Substitutions in a minibinder against a Burkholderia carrier domain

Target sequence: MSNDTRDTVRTFLQGLTNRPFIDQEENLFERGLLTSLTAMAVVDWIETTFGFTVEGDDLTQANLGSIRAIAAYIDSRLTGAAPVAAGGNACATNAA

Starting binder: MYRRFKRLFRRLAAAERRGEPTRPILREMARVARSAEEAAGPGSTSGFIWFLRRFLREYPHLQ

Predicted starting complex, target first:
């Protein structure tokens, strides 16, 4: 998705884990870079940085298991879950 | 349970910033996690339940 989102996530995770580099495909949980509590810190950071609420059912390795997965999850929530566009003012409303 | 677990995490983080005891908060988080797992049953595929199982494995001695 967005390279900017991916770079933002990488920068945060490298700082959080005190690692100079994390490969975007590296499994964060299997590699021990994230524990359950540091994953909650990531969730909190996502919510405050990107302005949406992470749901409990979204706490999966598919969504949070790597930099690429986290970035894709964020982008999907920002674009695929943009209900504001459906509800009030979307460019789609303007086009229709 | 997820909202309660998140509130407890925020309390844990605040306690760490203040230098306050964190173990009582971790114990309560473990109680909430065990209760949620019990309610969901052993076959649950919920992402939150998967996450709670990891938490309990990481803190096996909390009451």
């Amino acid at each position: 998705m967005s390279n900017d989102t991916r770079d933002t996530v990488r920068t945060f995770l490298q700082g959080l884990t005190n690692r100079p580099f994390i490969d975007q495909e590296e499994n964060l949980f299997e590699r021990g870079l994230l524990t359950s509590l540091t994953a909650m810190a990531v969730v909190d950071w996502i919510e405050t940085t990107f302005g949406f609420t992470v749901e409990g059912d979204d706490l999966t390795q598919a969504n949070l298991g790597s930099i690429r997965a986290i970035a894709a999850y964020i982008d999907s929530r920002l674009t695929g879950a943009a209900p504001v566009a459906a509800g009030g003012n979307a460019c789609a409303t303007n086009a229709a | 349970m997820y909202r309660r677990f998140k509130r407890l995490f925020r309390r844990l983080a605040a306690a760490e910033r203040r230098g306050e005891p964190t173990r009582p908060i971790l114990r309560e988080m473990a109680r909430v996690a065990r209760s949620a797992e019990e309610a969901a049953g052993p076959g649950s595929t919920s992402g939150f339940i998967w996450f709670l199982r990891r938490f309990l494995r990481e803190y096996p001695h909390l009451q």

The target is a carrier domain-containing protein from the Burkholderia cepacia complex. The 63-residue binder rests its first and third helices against the target's hydrophobic Leu37, Met40 and Leu59, near polar Ser36 and acidic Asp44 and Glu47. All structures and outcomes here are computed predictions, not measurements. Every substitution is in the binder, and each mutant is compared with the parent sequence, meaning the best design so far.

Phe9Tyr and Phe55Asp replace rings that both touch target Leu37. Predicted binding gets worse. Asp55 hydrogen-bonds to target Ser36, but neither new residue reaches Leu37, so the pair probably gives up useful hydrophobic packing.

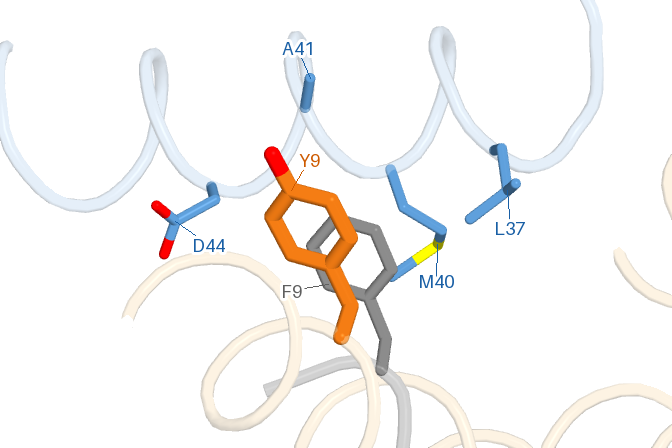
Phe9Tyr by target Leu37, Met40, Ala41 and Asp44, with the old side chain gray, the new orange and the target blue. Throughout, dashed lines are the polar contacts of just the one model drawn; the discussion ignores those that don't recur across predictions.

Ala13Val and Glu38Ala, at positions without steady contacts, accompany Phe48Leu, by target Gly56, and Phe51Ile, on target Ser36, Met40 and Leu59. The modeled changes appear to leave binding unaffected, so the parent stays. Leu48 keeps its backbone hydrogen bond and Ile51 retains only Leu59, suggesting that neither ring is essential.

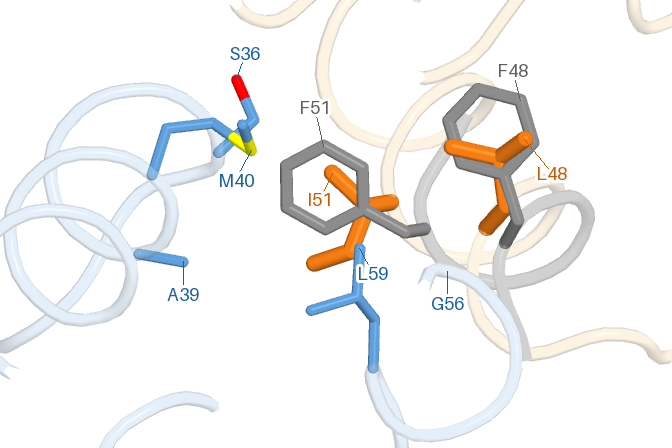
Phe51Ile and Phe48Leu near target Ser36, Met40, Gly56 and Leu59.

Phe9Leu and Phe51Tyr alter the rings on target Met40, Met29Phe a residue grazing target Leu37, and Glu58Arg a hydrogen-bond partner of target Ser36. This mutant is predicted to be a far weaker binder. It has no reliable docked structure, so contacts cannot identify the cause.

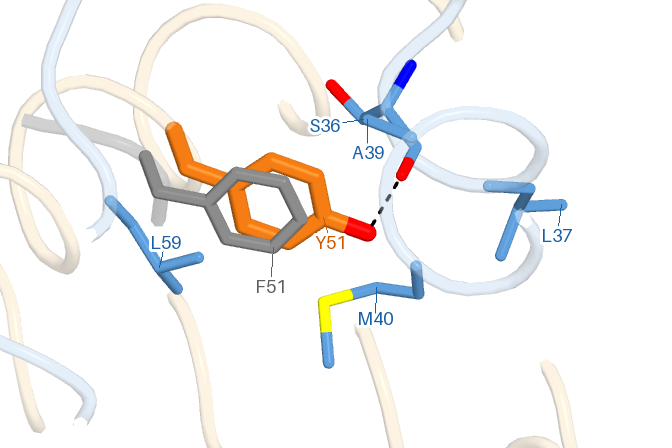
Phe51Tyr near target Ser36, Met40 and Leu59.

Met29Trp and Gly47Ile enlarge residues that only brush the target, while Trp50Ile and Phe51Lys replace rings on target Leu59. Predicted binding drops, again without a dependable pose. Putting lysine's charge on a hydrophobic patch is one plausible cost.

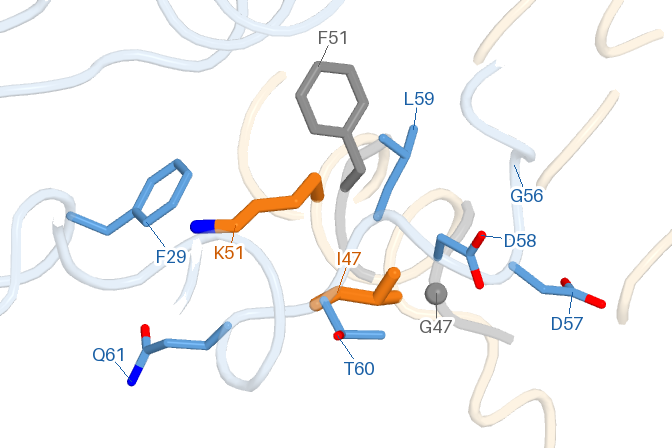
Phe51Lys and Gly47Ile, laid onto the parent's pose, near target Phe29, Asp57 and Leu59.

Leu12Ile and Arg54Asp change residues lying against target Leu37 and Phe29, respectively. In the model, they appear to impair binding. Asp54 hydrogen-bonds to target Ser36, but Ile12 loses Leu37 and binder Glu58 loses its bond to the Ser36 backbone, which may outweigh the gain.

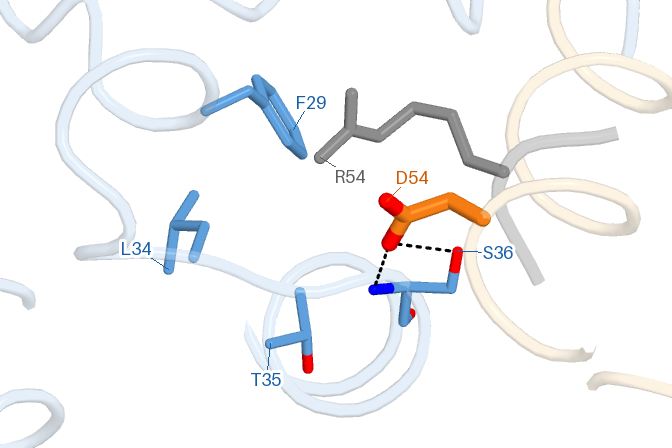
Arg54Asp near target Phe29, Leu34 and Ser36.

Lys6Arg and Phe51Leu both involve residues on target Met40, with the lysine also salt-bridged to target Glu47. The mutant is a stronger predicted binder and becomes the parent. Arg6 pairs with both target Asp44 and Glu47, while Leu51 fits against target Ser36, Ala39 and Met40. Either charge pairing or a better hydrophobic fit could be responsible.

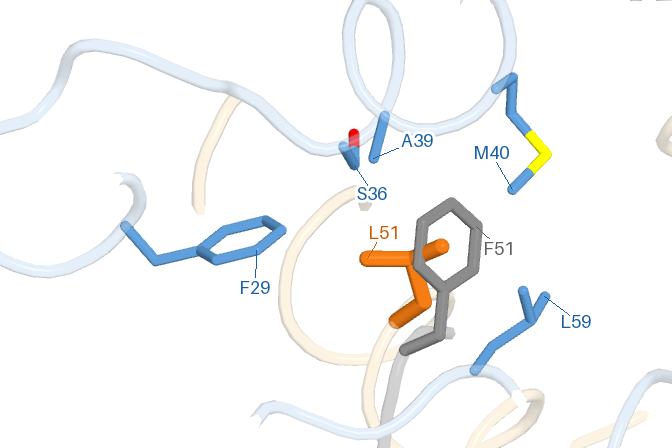
Phe51Leu near target Ser36, Ala39, Met40 and Leu59.

Phe48Arg, Arg54Lys, Phe55Leu and Glu58Asp change the residues meeting target Gly56, Phe29, Leu37 and Ser36, respectively. Computed binding gets much worse. No trustworthy pose emerges, so it is only a guess that shortening Glu58 pulls its carboxylate out of reach.

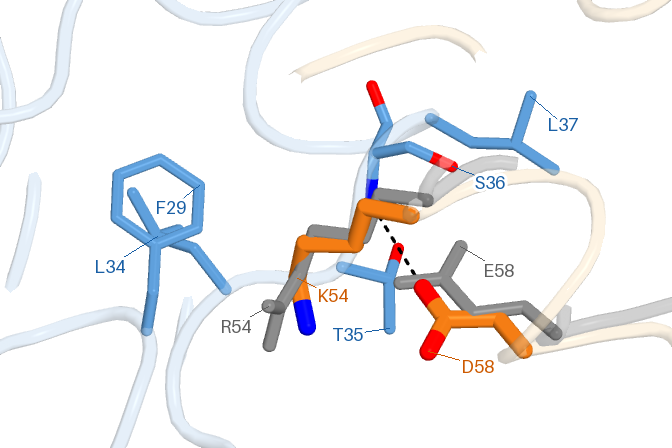
Glu58Asp and Arg54Lys near target Phe29, Thr35 and Ser36.

Arg6Lys undoes the arginine paired with target Asp44 and Glu47, Gly47Pro replaces a glycine skimming the target, and Pro60Arg changes a noncontacting loop residue. These appear to enhance modeled binding, and all carry forward. Lys6 regains target Met40 and keeps Glu47, while Pro47 packs on target Asp57, Leu59 and Thr60. Proline may both fill space and steady the start of its helix, though it is not tested alone.

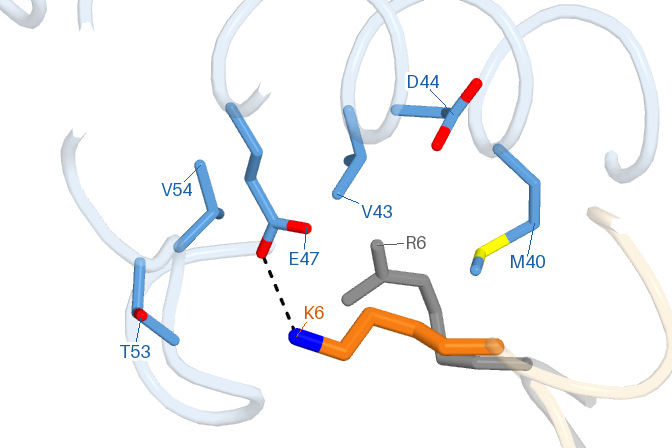
Arg6Lys near target Met40, Asp44 and Glu47.

Pro47Val removes that proline from target Asp57, Leu59 and Thr60, and Leu51Met changes the leucine on target Ser36 and Met40. The result is a much weaker predicted binder. Val47 shifts toward target Phe29 and Gln61, Met51 loses Ser36, and binder Glu58 stops packing on target Thr35 and Ser36. The helix seems to sit less favorably.

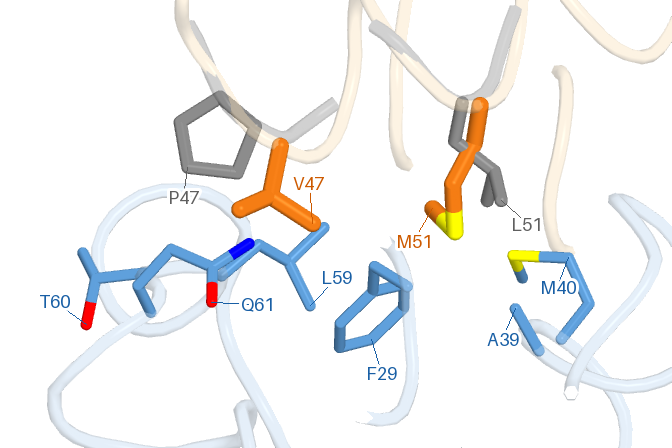
Pro47Val and Leu51Met near target Phe29, Met40 and Leu59, with the parent laid onto the new pose.

Lys6Tyr, Arg54Pro and Glu58Arg replace residues bonded to target Glu47, the target Leu34 backbone and target Ser36, respectively. Predicted binding declines. Tyr6 hydrogen-bonds to target Asp44 and Glu47, but Pro54 hardly touches the target and Arg58 has no steady contact. The lost bonds probably matter, and proline within a helix may distort it.

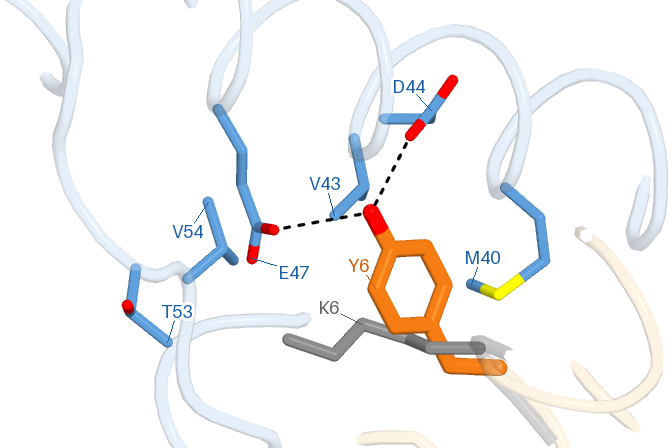
Lys6Tyr near target Val43, Asp44 and Glu47.

Arg23Glu and Arg31Glu reverse charges on the second helix, where neither arginine steadily touches the target. Modeled binding appears unchanged, and the parent stays. The glutamates make no steady contacts either, which likely explains the tolerance.

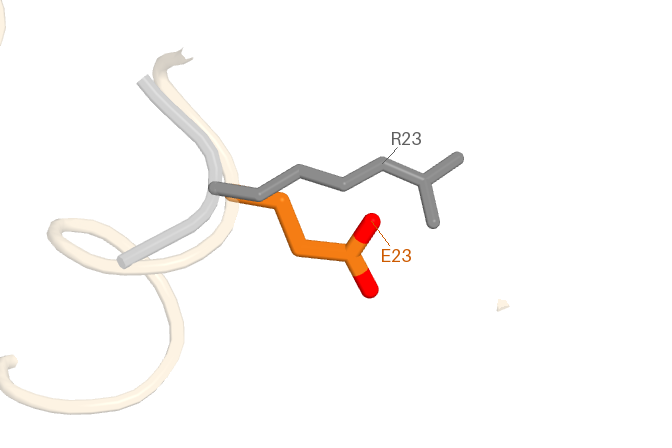
Arg23Glu, with no target residue close enough to draw.

Leu12Val shortens a contact to target Leu37, and Glu58Lys reverses the charge beside target Thr35 and Ser36. This is a far weaker binder by prediction. Val12 loses its contact and Lys58 only grazes Thr35. Lysine's side chain cannot accept hydrogen bonds as glutamate's does, and new binder backbone bonds to Ser36 apparently fail to compensate.

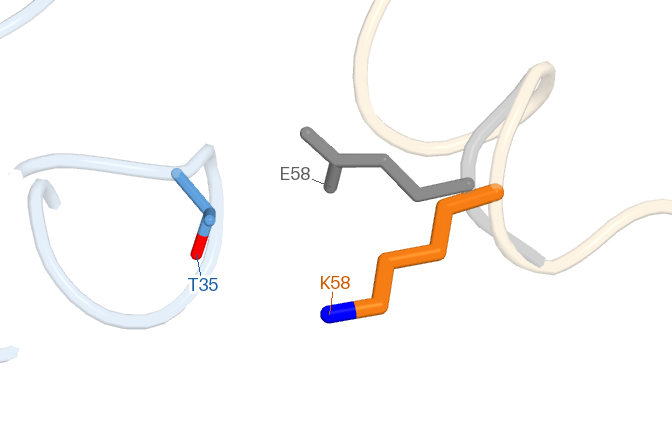
Glu58Lys near target Thr35, with the parent laid onto the new pose.

Phe9Val shrinks the ring spanning target Leu37, Met40, Ala41 and Asp44, while Arg54Ala removes the arginine bonded to the target Leu34 backbone. Computed binding gets worse. Val9 reaches only Met40 and Ala54 merely brushes target Ser36, so both are probably too short.

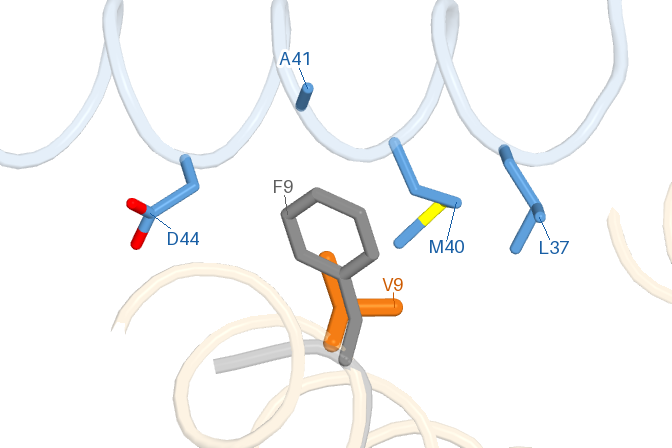
Phe9Val near target Leu37, Met40, Ala41 and Asp44.

Phe9Lys replaces the same ring, alongside Phe48Met at a contact with target Leu59. The pair appears to impair modeled binding severely. Without a credible pose the reason is uncertain, though lysine is a poor match for the mostly nonpolar surface under position 9.

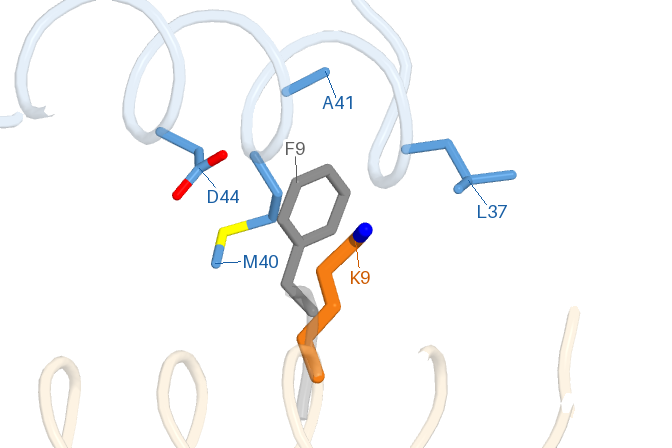
Phe9Lys near target Leu37, Met40, Ala41 and Asp44.

Phe9Tyr returns to that surface, now with Glu16Arg, Arg23Glu and Val32Leu at positions lacking steady contacts. The mutant is a stronger predicted binder and takes over as parent. Tyr9 covers target Leu37, Met40 and Ala41, and Arg16 just grazes Leu37. The contacts do not explain the gain, but tyrosine's effect evidently can depend on the substitutions around it.

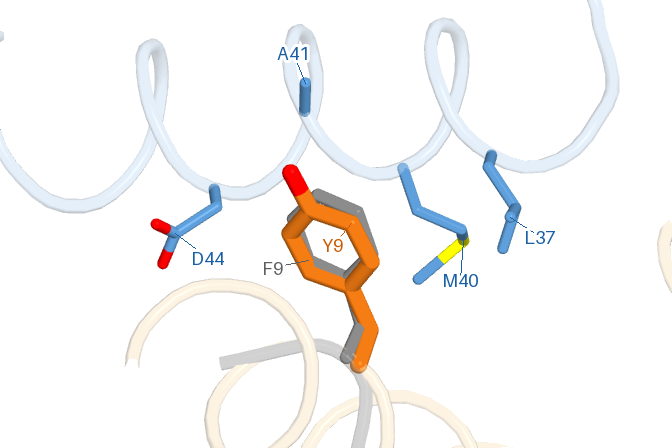
Phe9Tyr near target Leu37, Met40, Ala41 and Asp44.

Leu12Met changes the contact with target Leu37, and Arg54Gln the hydrogen bond to the target Leu34 backbone. Predicted binding weakens. Met12 keeps its contact, whereas Gln54 scarcely touches target Ser36, making the lost arginine the likelier cause.

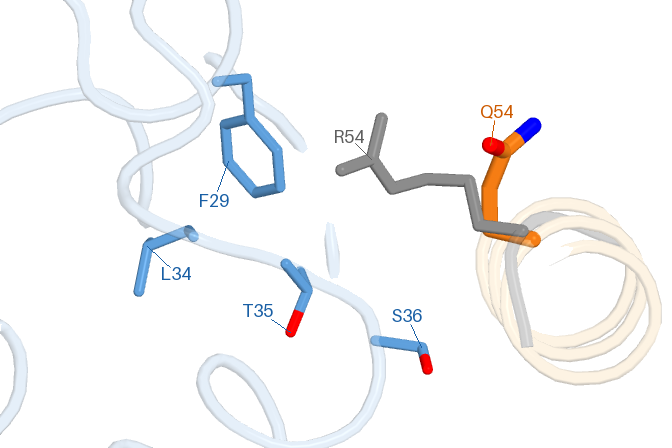
Arg54Gln near target Phe29, Leu34 and Ser36.

Tyr9Phe removes the hydroxyl from the ring on target Leu37, Met40 and Ala41, while Arg31Glu, Glu37Val and Tyr59Pro alter residues without steady contacts. They appear to enhance modeled binding, and all are kept. Phe9 adds target Asp44, binder Phe55 packs on target Ser36, and binder Gln63 reaches target Leu37. The other new side chains make no steady contact, so any contribution from them is probably indirect.

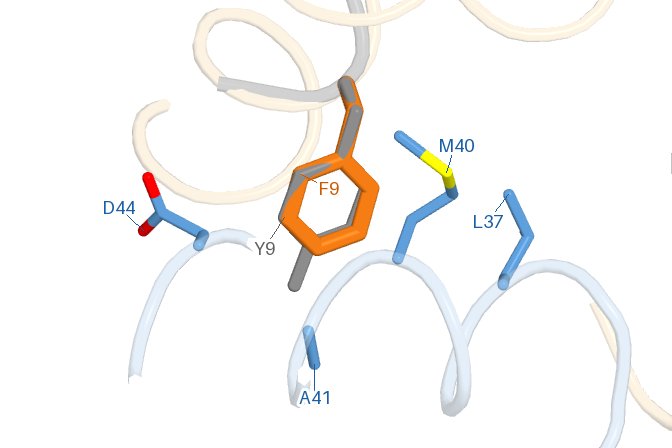
Tyr9Phe near target Leu37, Met40, Ala41 and Asp44.

Phe48Ser replaces a ring on target Leu59, Arg54Asn an arginine now only skirting the target, and Phe55Leu a ring on target Ser36 and Leu37. The mutant is predicted to bind far more weakly. Leu55 keeps the same partners, Asn54 hardly makes contact, and Ser48 gives up the packing on Leu59, a plausible part of the loss.

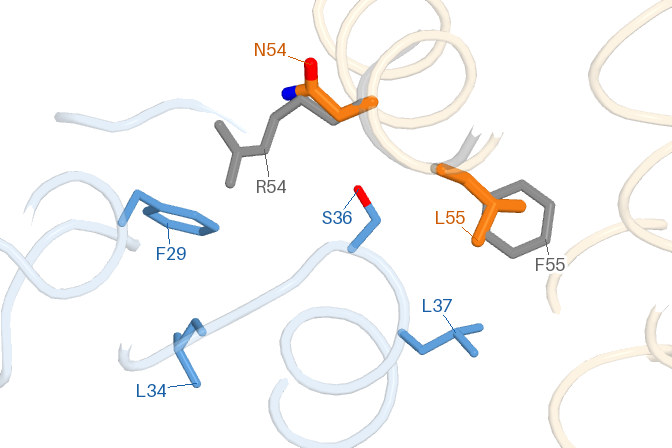
Phe55Leu and Arg54Asn near target Phe29, Leu34, Ser36 and Leu37.

The best design is therefore the mutant that introduced Tyr9Phe, Arg31Glu, Glu37Val and Tyr59Pro. It also inherits Glu16Arg, Arg23Glu, Val32Leu, Gly47Pro, Phe51Leu and Pro60Arg. Its modeled interface is confident, and it is predicted to be far better than the start.

Final binder: MYRRFKRLFRRLAAARRRGEPTEPILREMAELARSAVEAAGPGSTSPFIWLLRRFLREPRHLQ

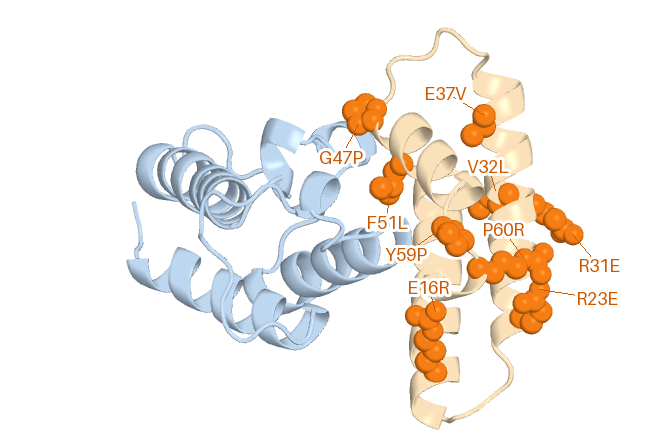
The final complex, with the target pale blue, the binder pale orange and side chains differing from the start as orange spheres.

The predictions favor hydrophobic cover for target Leu37 and Met40: an aromatic ring at binder position 9, plus Phe5, Leu12, Leu51 and Phe55. Around target Leu59 they favor binder Tyr2, Pro47 and a hydrophobic residue at 48, with binder Trp50 on target Phe29. For polar contacts, they favor binder Glu58 hydrogen-bonding to target Ser36, and lysine or arginine at binder position 6 facing target Glu47.

Every mutant replacing binder Leu12, Arg54, Phe55 or Glu58 fares worse in the predictions, although Arg54 has little contact in the final model. Small side chains at binder position 9, and charged ones at 9, 48, 51 or 55, also look best avoided. Because substitutions always come in groups, these preferences are inferences from recurring patterns, and no single one is isolated.